Student: The target is an HPt domain-containing protein from Aeromonas: MYMKEDVILFLTELKIKTDEFDSIINNGIKKNAGNPDTEIQSLIASLDDVKNAIFNANAIISSILIKYSENDLSAIVGIDDEINNLTRFEEVIHKMKGPLVAIFNN

The starting binder is: MSLKERAEKFYDSMDDEVREIVDEEVERGDFSELDEDKLMEKGKKKRGKSSKILVLKIFMLLLMIAAVRIEDKSDDDDDD

Folding the sequences together gives this model.
């Protein structure tokens, strides 16, 4: 189900999308730091957990890219399952971006 | 605190109706059908800005769950 080049492309594109999402989060927090709405401040506080999730995912993406770049693993055991998990992660980022930007711009 | 512990704590902070929505989306597993408007309809108890923030918190938890799964799979090399 996988070709090395397809996995590398997927992970490279996902890393770009994830970095963009992290930037959206950081900009939204800065823009809303003074917002008196307690629900907005609660959302901002919860985004610390999201940034932790992004950091962990980025570390794993980078690790996989390094392993394939070095060719030190001819096959990564469970890569299909890991690509599936990363796909779920990407899907949530994709769906969440618009709503997050919308709430931060009000 | 581990990402798993963060996700569990976030899940536990939600009320029963919201946790049921999260459980349904996790069971479906493909997340491609996630839709803010559908989630707002499912969260019938809340309207307006509060409903939008609740939906965002649902998305946040789903993202954390996906990240926990990524992390757990990466650690599978440690077979007993």
């Amino acid at each position: 189900m996988y070709m090395k080049e397809d996995v590398i492309l997927f992970l490279t594109e996902l890393k770009i999308k994830t970095d963009e999402f992290d930037s959206i989060i950081n900009n939204g927090i800065k823009k809303n730091a003074g917002n008196p709405d307690t629900e907005i401040q609660s959302l901002i506080a919860s985004l610390d957990d999201v940034k932790n999730a992004i950091f962990n995912a980025n570390a794993i993406i980078s690790s996989i890219l390094i392993k394939y770049s070095e060719n030190d693993l001819s096959a990564i055991v469970g890569i299909d399952d890991e690509i599936n998990n990363l796909t779920r992660f990407e899907e949530v980022i994709h769906k969440m971006k618009g709503p997050l930007v919308a709430i931060f711009n009000n | 605190m581990s990402l798993k512990e963060r996700a569990e704590k976030f899940y536990d902070s939600m009320d029963d109706e919201v946790r049921e929505i999260v459980d349904e989306e996790v069971e479906r597993g493909d997340f491609s059908e996630l839709d803010e408007d559908k989630l707002m309809e499912k969260g019938k108890k809340k309207r307006g800005k509060s409903s939008k923030i609740l939906v965002l918190k649902i998305f946040m938890l789903l993202l954390m769950i996906a990240a926990v799964r990524i992390e757990d799979k990466s650690d599978d090399d440690d077979d007993d």

Tutor: Every structure and binding outcome here comes from computation, with nothing measured.

Student: Is predicted binding preserved, improved, or reduced following Lys44Val/Ala66Phe in the binder?

Tutor: Preserved, so the baseline stays. Position 44 has no steady target contact with either side chain. At 66, on the binder's fourth helix, alanine packs against the target's Arg88 and Phe89, while phenylalanine meets Asn85 and Arg88. The ring seems to fit without adding much.

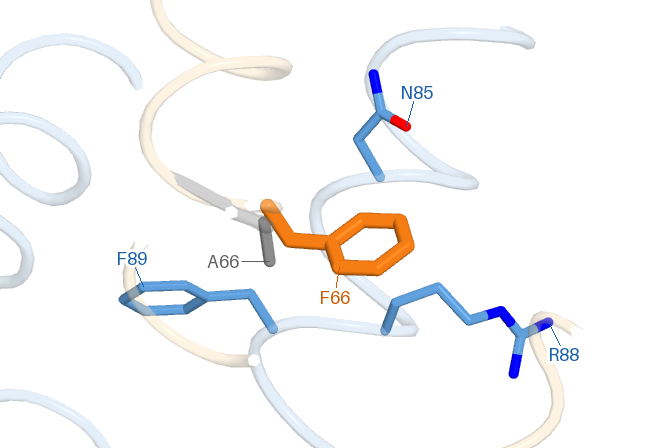
Ala66Phe beside the target's Asn85, Arg88 and Phe89, with the old side chain gray, the new one orange and target residues blue. These views use one predicted model apiece and draw its polar contacts as dashes; some don't hold up in repeat predictions, and the text doesn't count them.

Student: What's the verdict on Met64Arg/Glu71Pro?

Tutor: Very unfavourable: predicted binding is far weaker, and the mutant cannot be placed reliably. In the baseline, Met64 rests on the target's Asp49, and Glu71 grazes its Asn56 and Ile60. Proline may disrupt the fourth helix, but either mutation could be responsible.

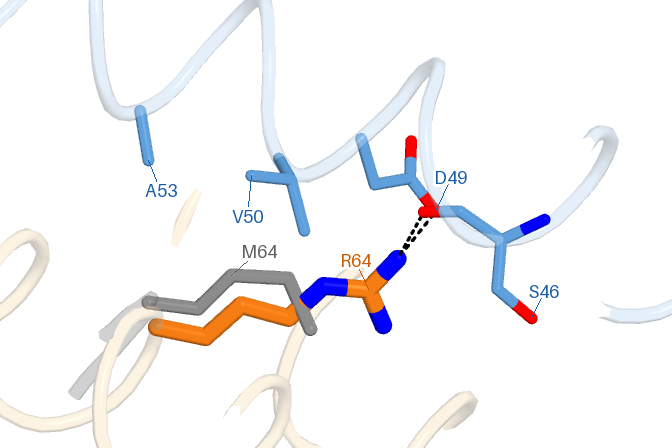
Met64Arg near the target's Ser46, Asp49, Val50 and Ala53.

Student: Could Leu34Glu cost the binder some of its grip?

Tutor: Yes, the modelled grip loosens. Leu34, in a binder loop, packs against the target's Lys95 and hydrogen-bonds to it through the backbone. Glutamate keeps neither contact, despite the opposite charge, and the binder's Ser32 also loses its bond to Lys95. Leucine probably helps position the loop.

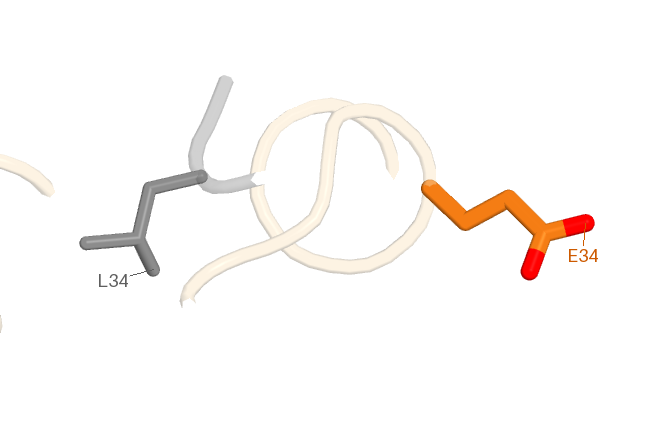
Leu34Glu, with the old binder overlaid on the new pose and no target residue close enough to draw.

Student: Does binding survive Lys57Gly intact?

Tutor: No, it is predicted to weaken. Lys57 hydrogen-bonds to the target's Ser42, whereas glycine makes no lasting contact. Glycine's flexibility may also destabilize the fourth helix.

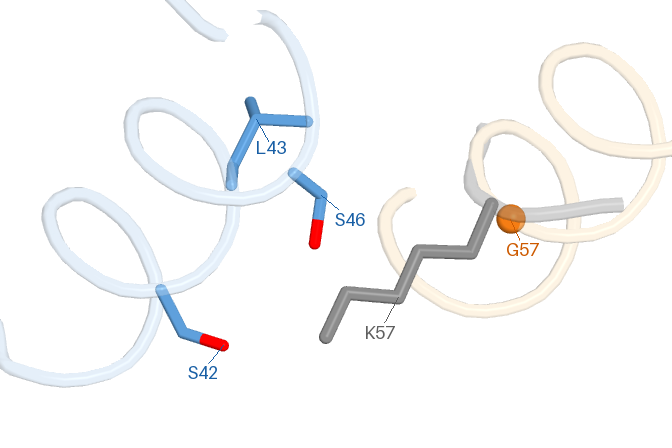
Lys57Gly opposite the target's Ser42, Leu43 and Ser46.

Student: Is binding preserved, improved, or reduced following Met60Ile/Ala66Phe?

Tutor: Preserved in the prediction, and the baseline stands. Met60 lies in a largely hydrophobic patch of the target formed by Leu43, Ser46, Leu47, Val50 and Met96. Isoleucine reaches only Leu47 and Val50, and Phe66 only Arg88. The binder's Leu63 picks up the target's Val50 and Ile93, which may compensate.

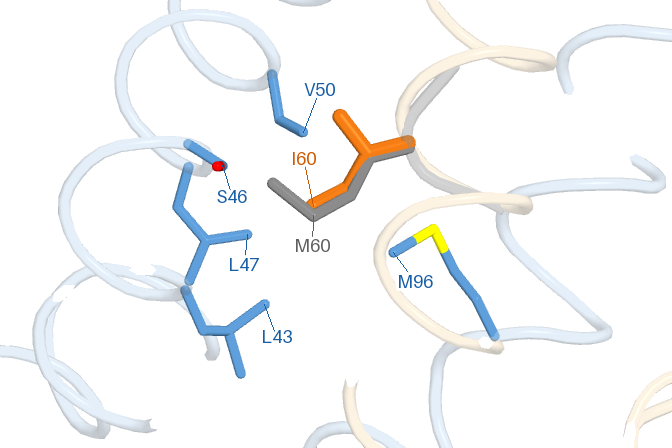
Met60Ile among the target's Leu43, Ser46, Leu47, Val50 and Met96.

Student: What's the verdict on Leu56Val/Lys73Ala?

Tutor: Favourable: predicted binding improves, and this mutant becomes the baseline. Val56 keeps leucine's contacts with the target's Pro99, Leu100 and Ile103 but gives up Leu43. Ala73 loses lysine's salt bridge to the target's Asp81 and only brushes Glu82 and Asn85. Meanwhile the binder's Lys52 gains the target's Pro99 and Ala102, and Lys57 gains Leu43. Smaller side chains may let the fourth helix settle better, though neither mutation can be credited alone.

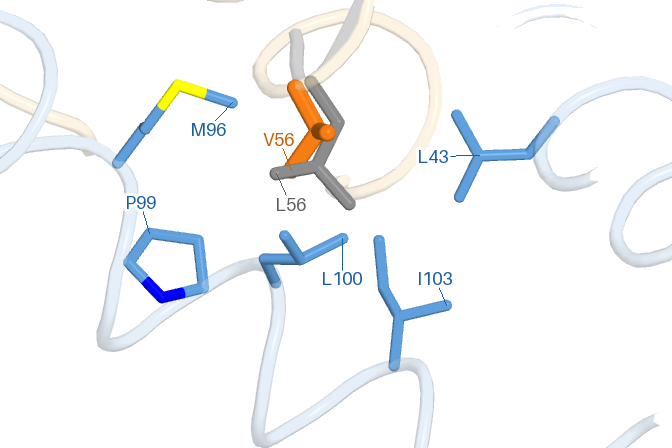
Leu56Val facing the target's Leu43, Met96, Pro99, Leu100 and Ile103.

Student: Could Asp30Arg/Met60Trp cost the binder some grip?

Tutor: Yes, the predicted grip loosens sharply. Asp30's backbone bond to the target's Arg88 disappears, and the binder's Arg69 ends up near that same positive residue. Tryptophan keeps Met60's contacts and adds the target's Met96 and Leu100, so touching more is no guarantee. Crowding or charge repulsion could explain the drop.

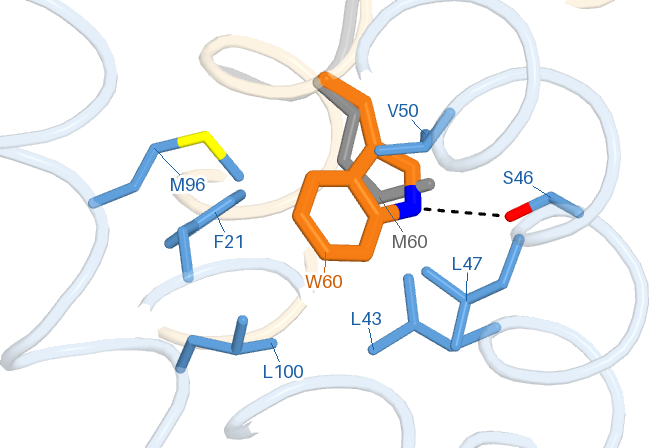
Met60Trp amid the target's Phe21, Leu43, Leu47, Val50, Met96 and Leu100.

Student: Does binding survive Lys52Leu/Ile53Val intact?

Tutor: No, computed binding weakens. Both sit near the start of the fourth helix. Leu52 keeps the target's Pro99 and Ile103 but loses Ala102, while Val53 keeps Ile103 but loses Glu39. Thinner packing here may matter, though the two effects are entangled.

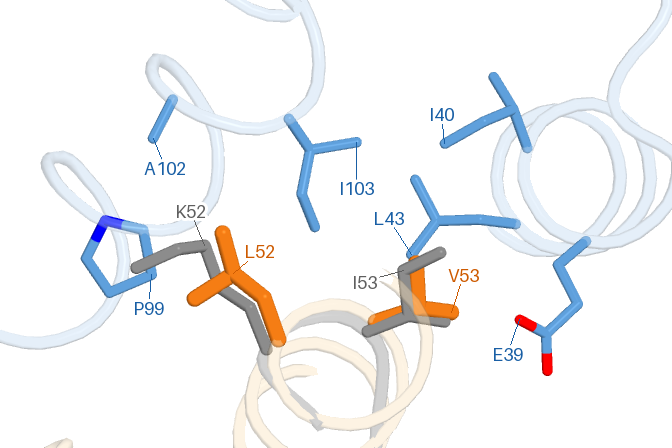
Lys52Leu/Ile53Val near the target's Glu39, Pro99, Ala102 and Ile103.

Student: Is binding preserved, improved, or reduced following Lys52Arg/Leu63Gln?

Tutor: Greatly reduced, by prediction. Arginine retains Lys52's partners. Leu63 packs against the target's Phe89, Val92 and Ile93, and glutamine stays in that hydrophobic patch, hydrogen-bonding to the backbone of Phe89 and Ile93. Those bonds may not repay the cost of burying a polar amide. That makes Gln63 the likelier cause, although it isn't tested alone.

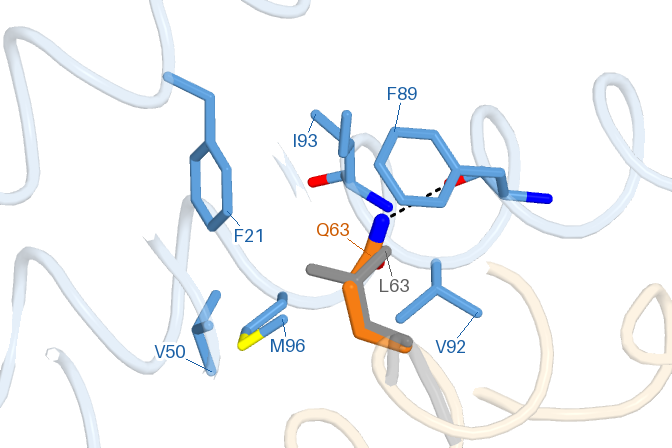
Leu63Gln against the target's Phe89, Val92, Ile93 and Met96.

Student: What's the verdict on Lys52Ile/Ala67Lys?

Tutor: Strongly unfavourable, with far weaker predicted binding and no trustworthy pose. In the baseline, Lys52 lies along the target's Pro99, Ala102 and Ile103, and Ala67 tucks against its Ala53 and Phe89. A long, charged lysine probably fits that small nonpolar space badly, though Ile52 may contribute.

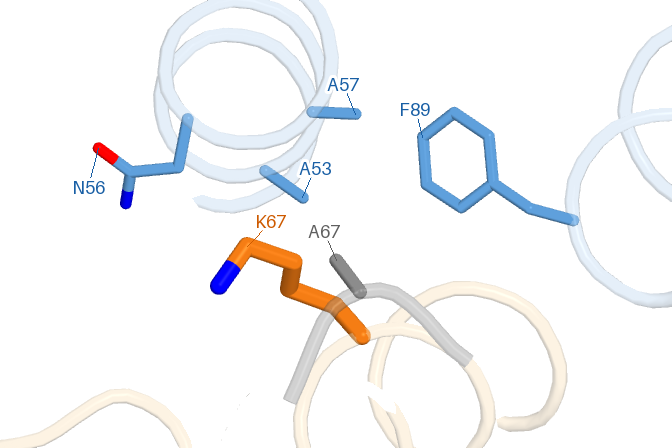
Ala67Lys by the target's Ala53, Asn56, Ala57 and Phe89.

Student: Could Leu34Glu cost the current baseline some grip?

Tutor: Yes, the modelled grip loosens again. Position 34 loses its backbone bond to the target's Lys95, and the binder's nearby Phe31 and Glu36 come away from Arg88 and Pro99 respectively. This supports the idea that leucine steadies the loop.

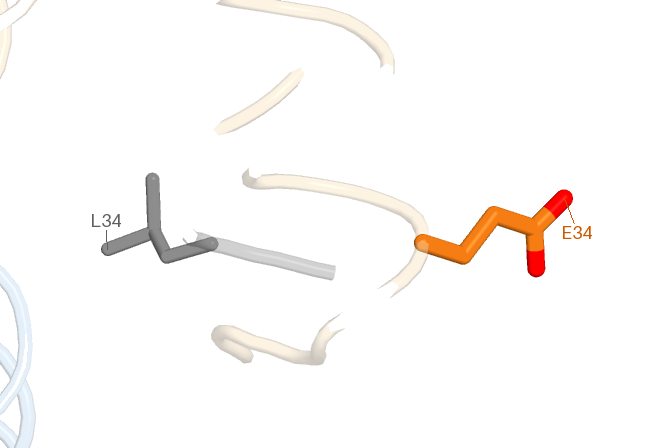
Leu34Glu, with the previous binder superimposed on the new pose and no target residue near enough to show.

Student: Does binding survive Ile53Ala intact?

Tutor: Yes, essentially intact in the prediction, so the baseline is unchanged. Alanine still touches the target's Glu39 but no longer Ile103. Bulk seems dispensable here, which suggests that Lys52Leu mattered more than Ile53Val in their shared mutant.

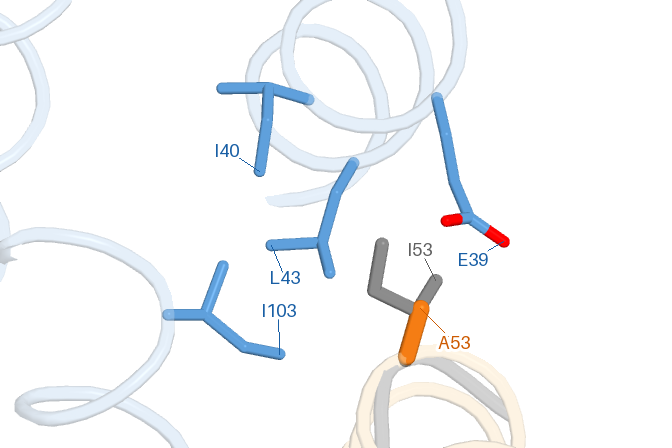
Ile53Ala beside the target's Glu39, Ile40, Leu43 and Ile103.

Student: Is binding preserved, improved, or reduced following Ala66Pro?

Tutor: Predicted binding is heavily reduced. Proline keeps the target's Arg88 but loses Phe89, and the binder's Arg69 loses its backbone bond to Asn85. The Phe66 mutants shed those contacts too without suffering, so the likelier cause is the backbone: proline cannot donate a helical hydrogen bond and may kink the helix.

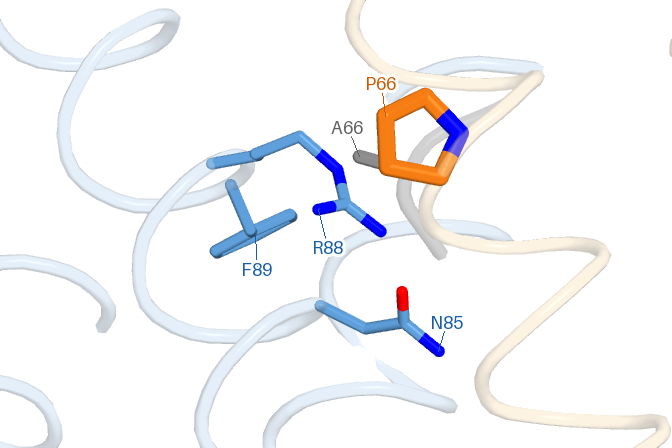
Ala66Pro next to the target's Asn85, Arg88 and Phe89.

Student: What's the verdict on Leu3Gln/Lys52Asp?

Tutor: Unfavourable, with weaker computed binding. On the binder's first helix, Gln3 keeps leucine's contact with the target's Ala53 and adds hydrogen bonds to its Asn52 and Asn56. Asp52, however, loses the target's Pro99 and Ala102, holding only Ile103. A short, charged side chain may cover that nonpolar surface poorly, but the pairing leaves the cause open.

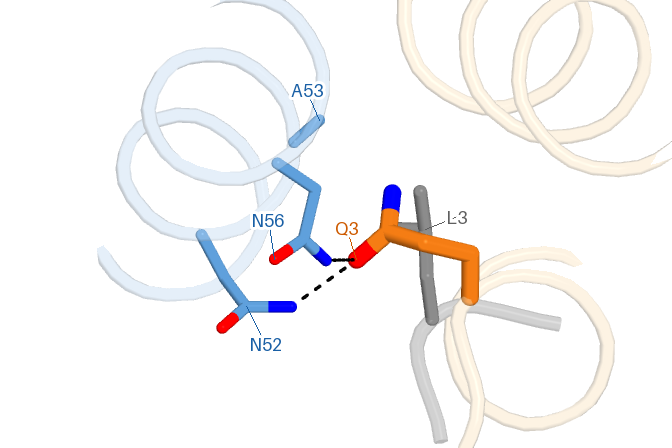
Leu3Gln near the target's Asn52, Ala53 and Asn56.

Student: Could Ile70Val cost the binder some grip?

Tutor: Yes, the grip is expected to loosen. Ile70, late in the fourth helix, packs against the target's Ile60, Asn85, Leu86 and Phe89. Valine, one carbon smaller, no longer reaches Phe89, so this pocket appears to need filling.

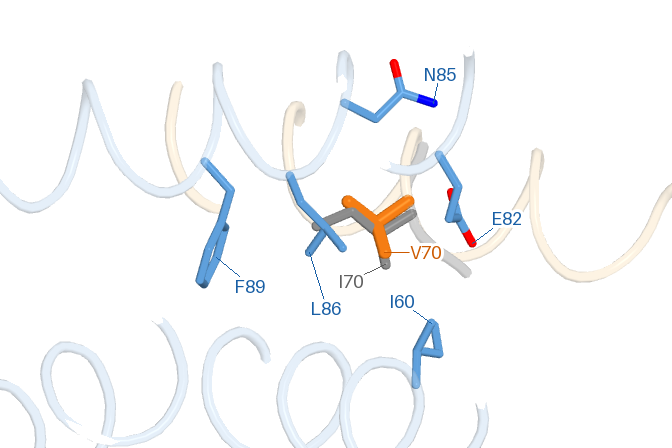
Ile70Val among the target's Ile60, Asn85, Leu86 and Phe89.

Student: Does binding survive Phe59Met intact?

Tutor: Yes, and it is predicted to improve, making this the new baseline. Methionine keeps phenylalanine's contacts with the target's Lys95 and Met96 but drops Val92. The binder's Met60 regains the target's Met96, Phe31 gains a backbone bond to Glu91, and Ser32 packs against that glutamate. A slimmer, flexible side chain may let its neighbours settle closer.

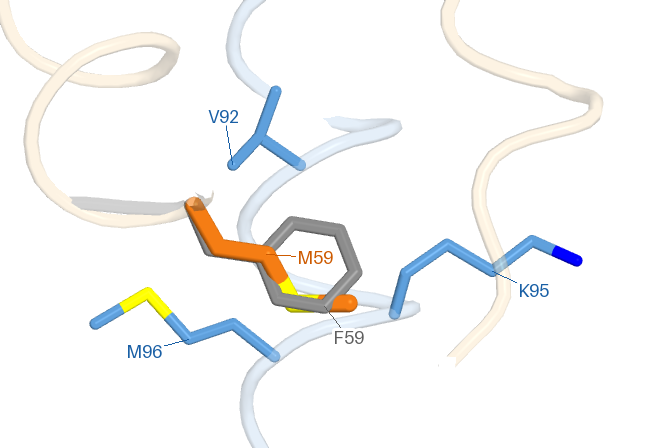
Phe59Met against the target's Val92, Lys95 and Met96.

Student: Which design comes out best overall?

Tutor: The one carrying Leu56Val/Phe59Met/Lys73Ala, which has a confidently modelled interface and better predicted binding than the start: MSLKERAEKFYDSMDDEVREIVDEEVERGDFSELDEDKLMEKGKKKRGKSSKILVVKIMMLLLMIAAVRIEDASDDDDDD

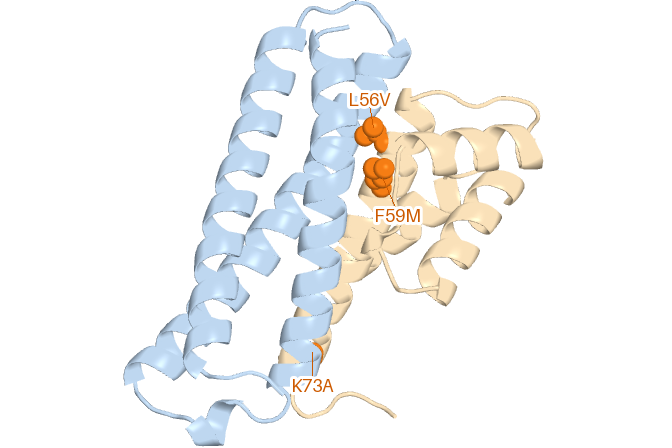
The final complex, with the target pale blue, the binder pale orange and side chains that differ from the start as orange spheres.

Student: So what does this target want from a binder?

Tutor: The predictions favor an unbroken helix laying well-sized nonpolar side chains along the target's hydrophobic face. On the binder, that means valine at 56 against Pro99, Leu100 and Ile103, methionine at 59 against Lys95 and Met96, and methionine or isoleucine at 60 against Leu47 and Val50. Leu63, a small Ala67 and a full-sized Ile70 surround the target's Phe89.

Around that core, they favor keeping the binder's Leu34 by the target's Lys95, Lys57 by Ser42, and Lys52 along Pro99 and Ala102, though position 52 never changes alone. Binder position 53 tolerates alanine, 66 accepts phenylalanine, and the salt bridge from 73 appears expendable.

They disfavor proline at 66, glycine at 57, glutamate at 34 and valine at 70. With less certainty, since these come from paired mutations, they also argue against tryptophan at 60 and polar or charged side chains at 63 and 67.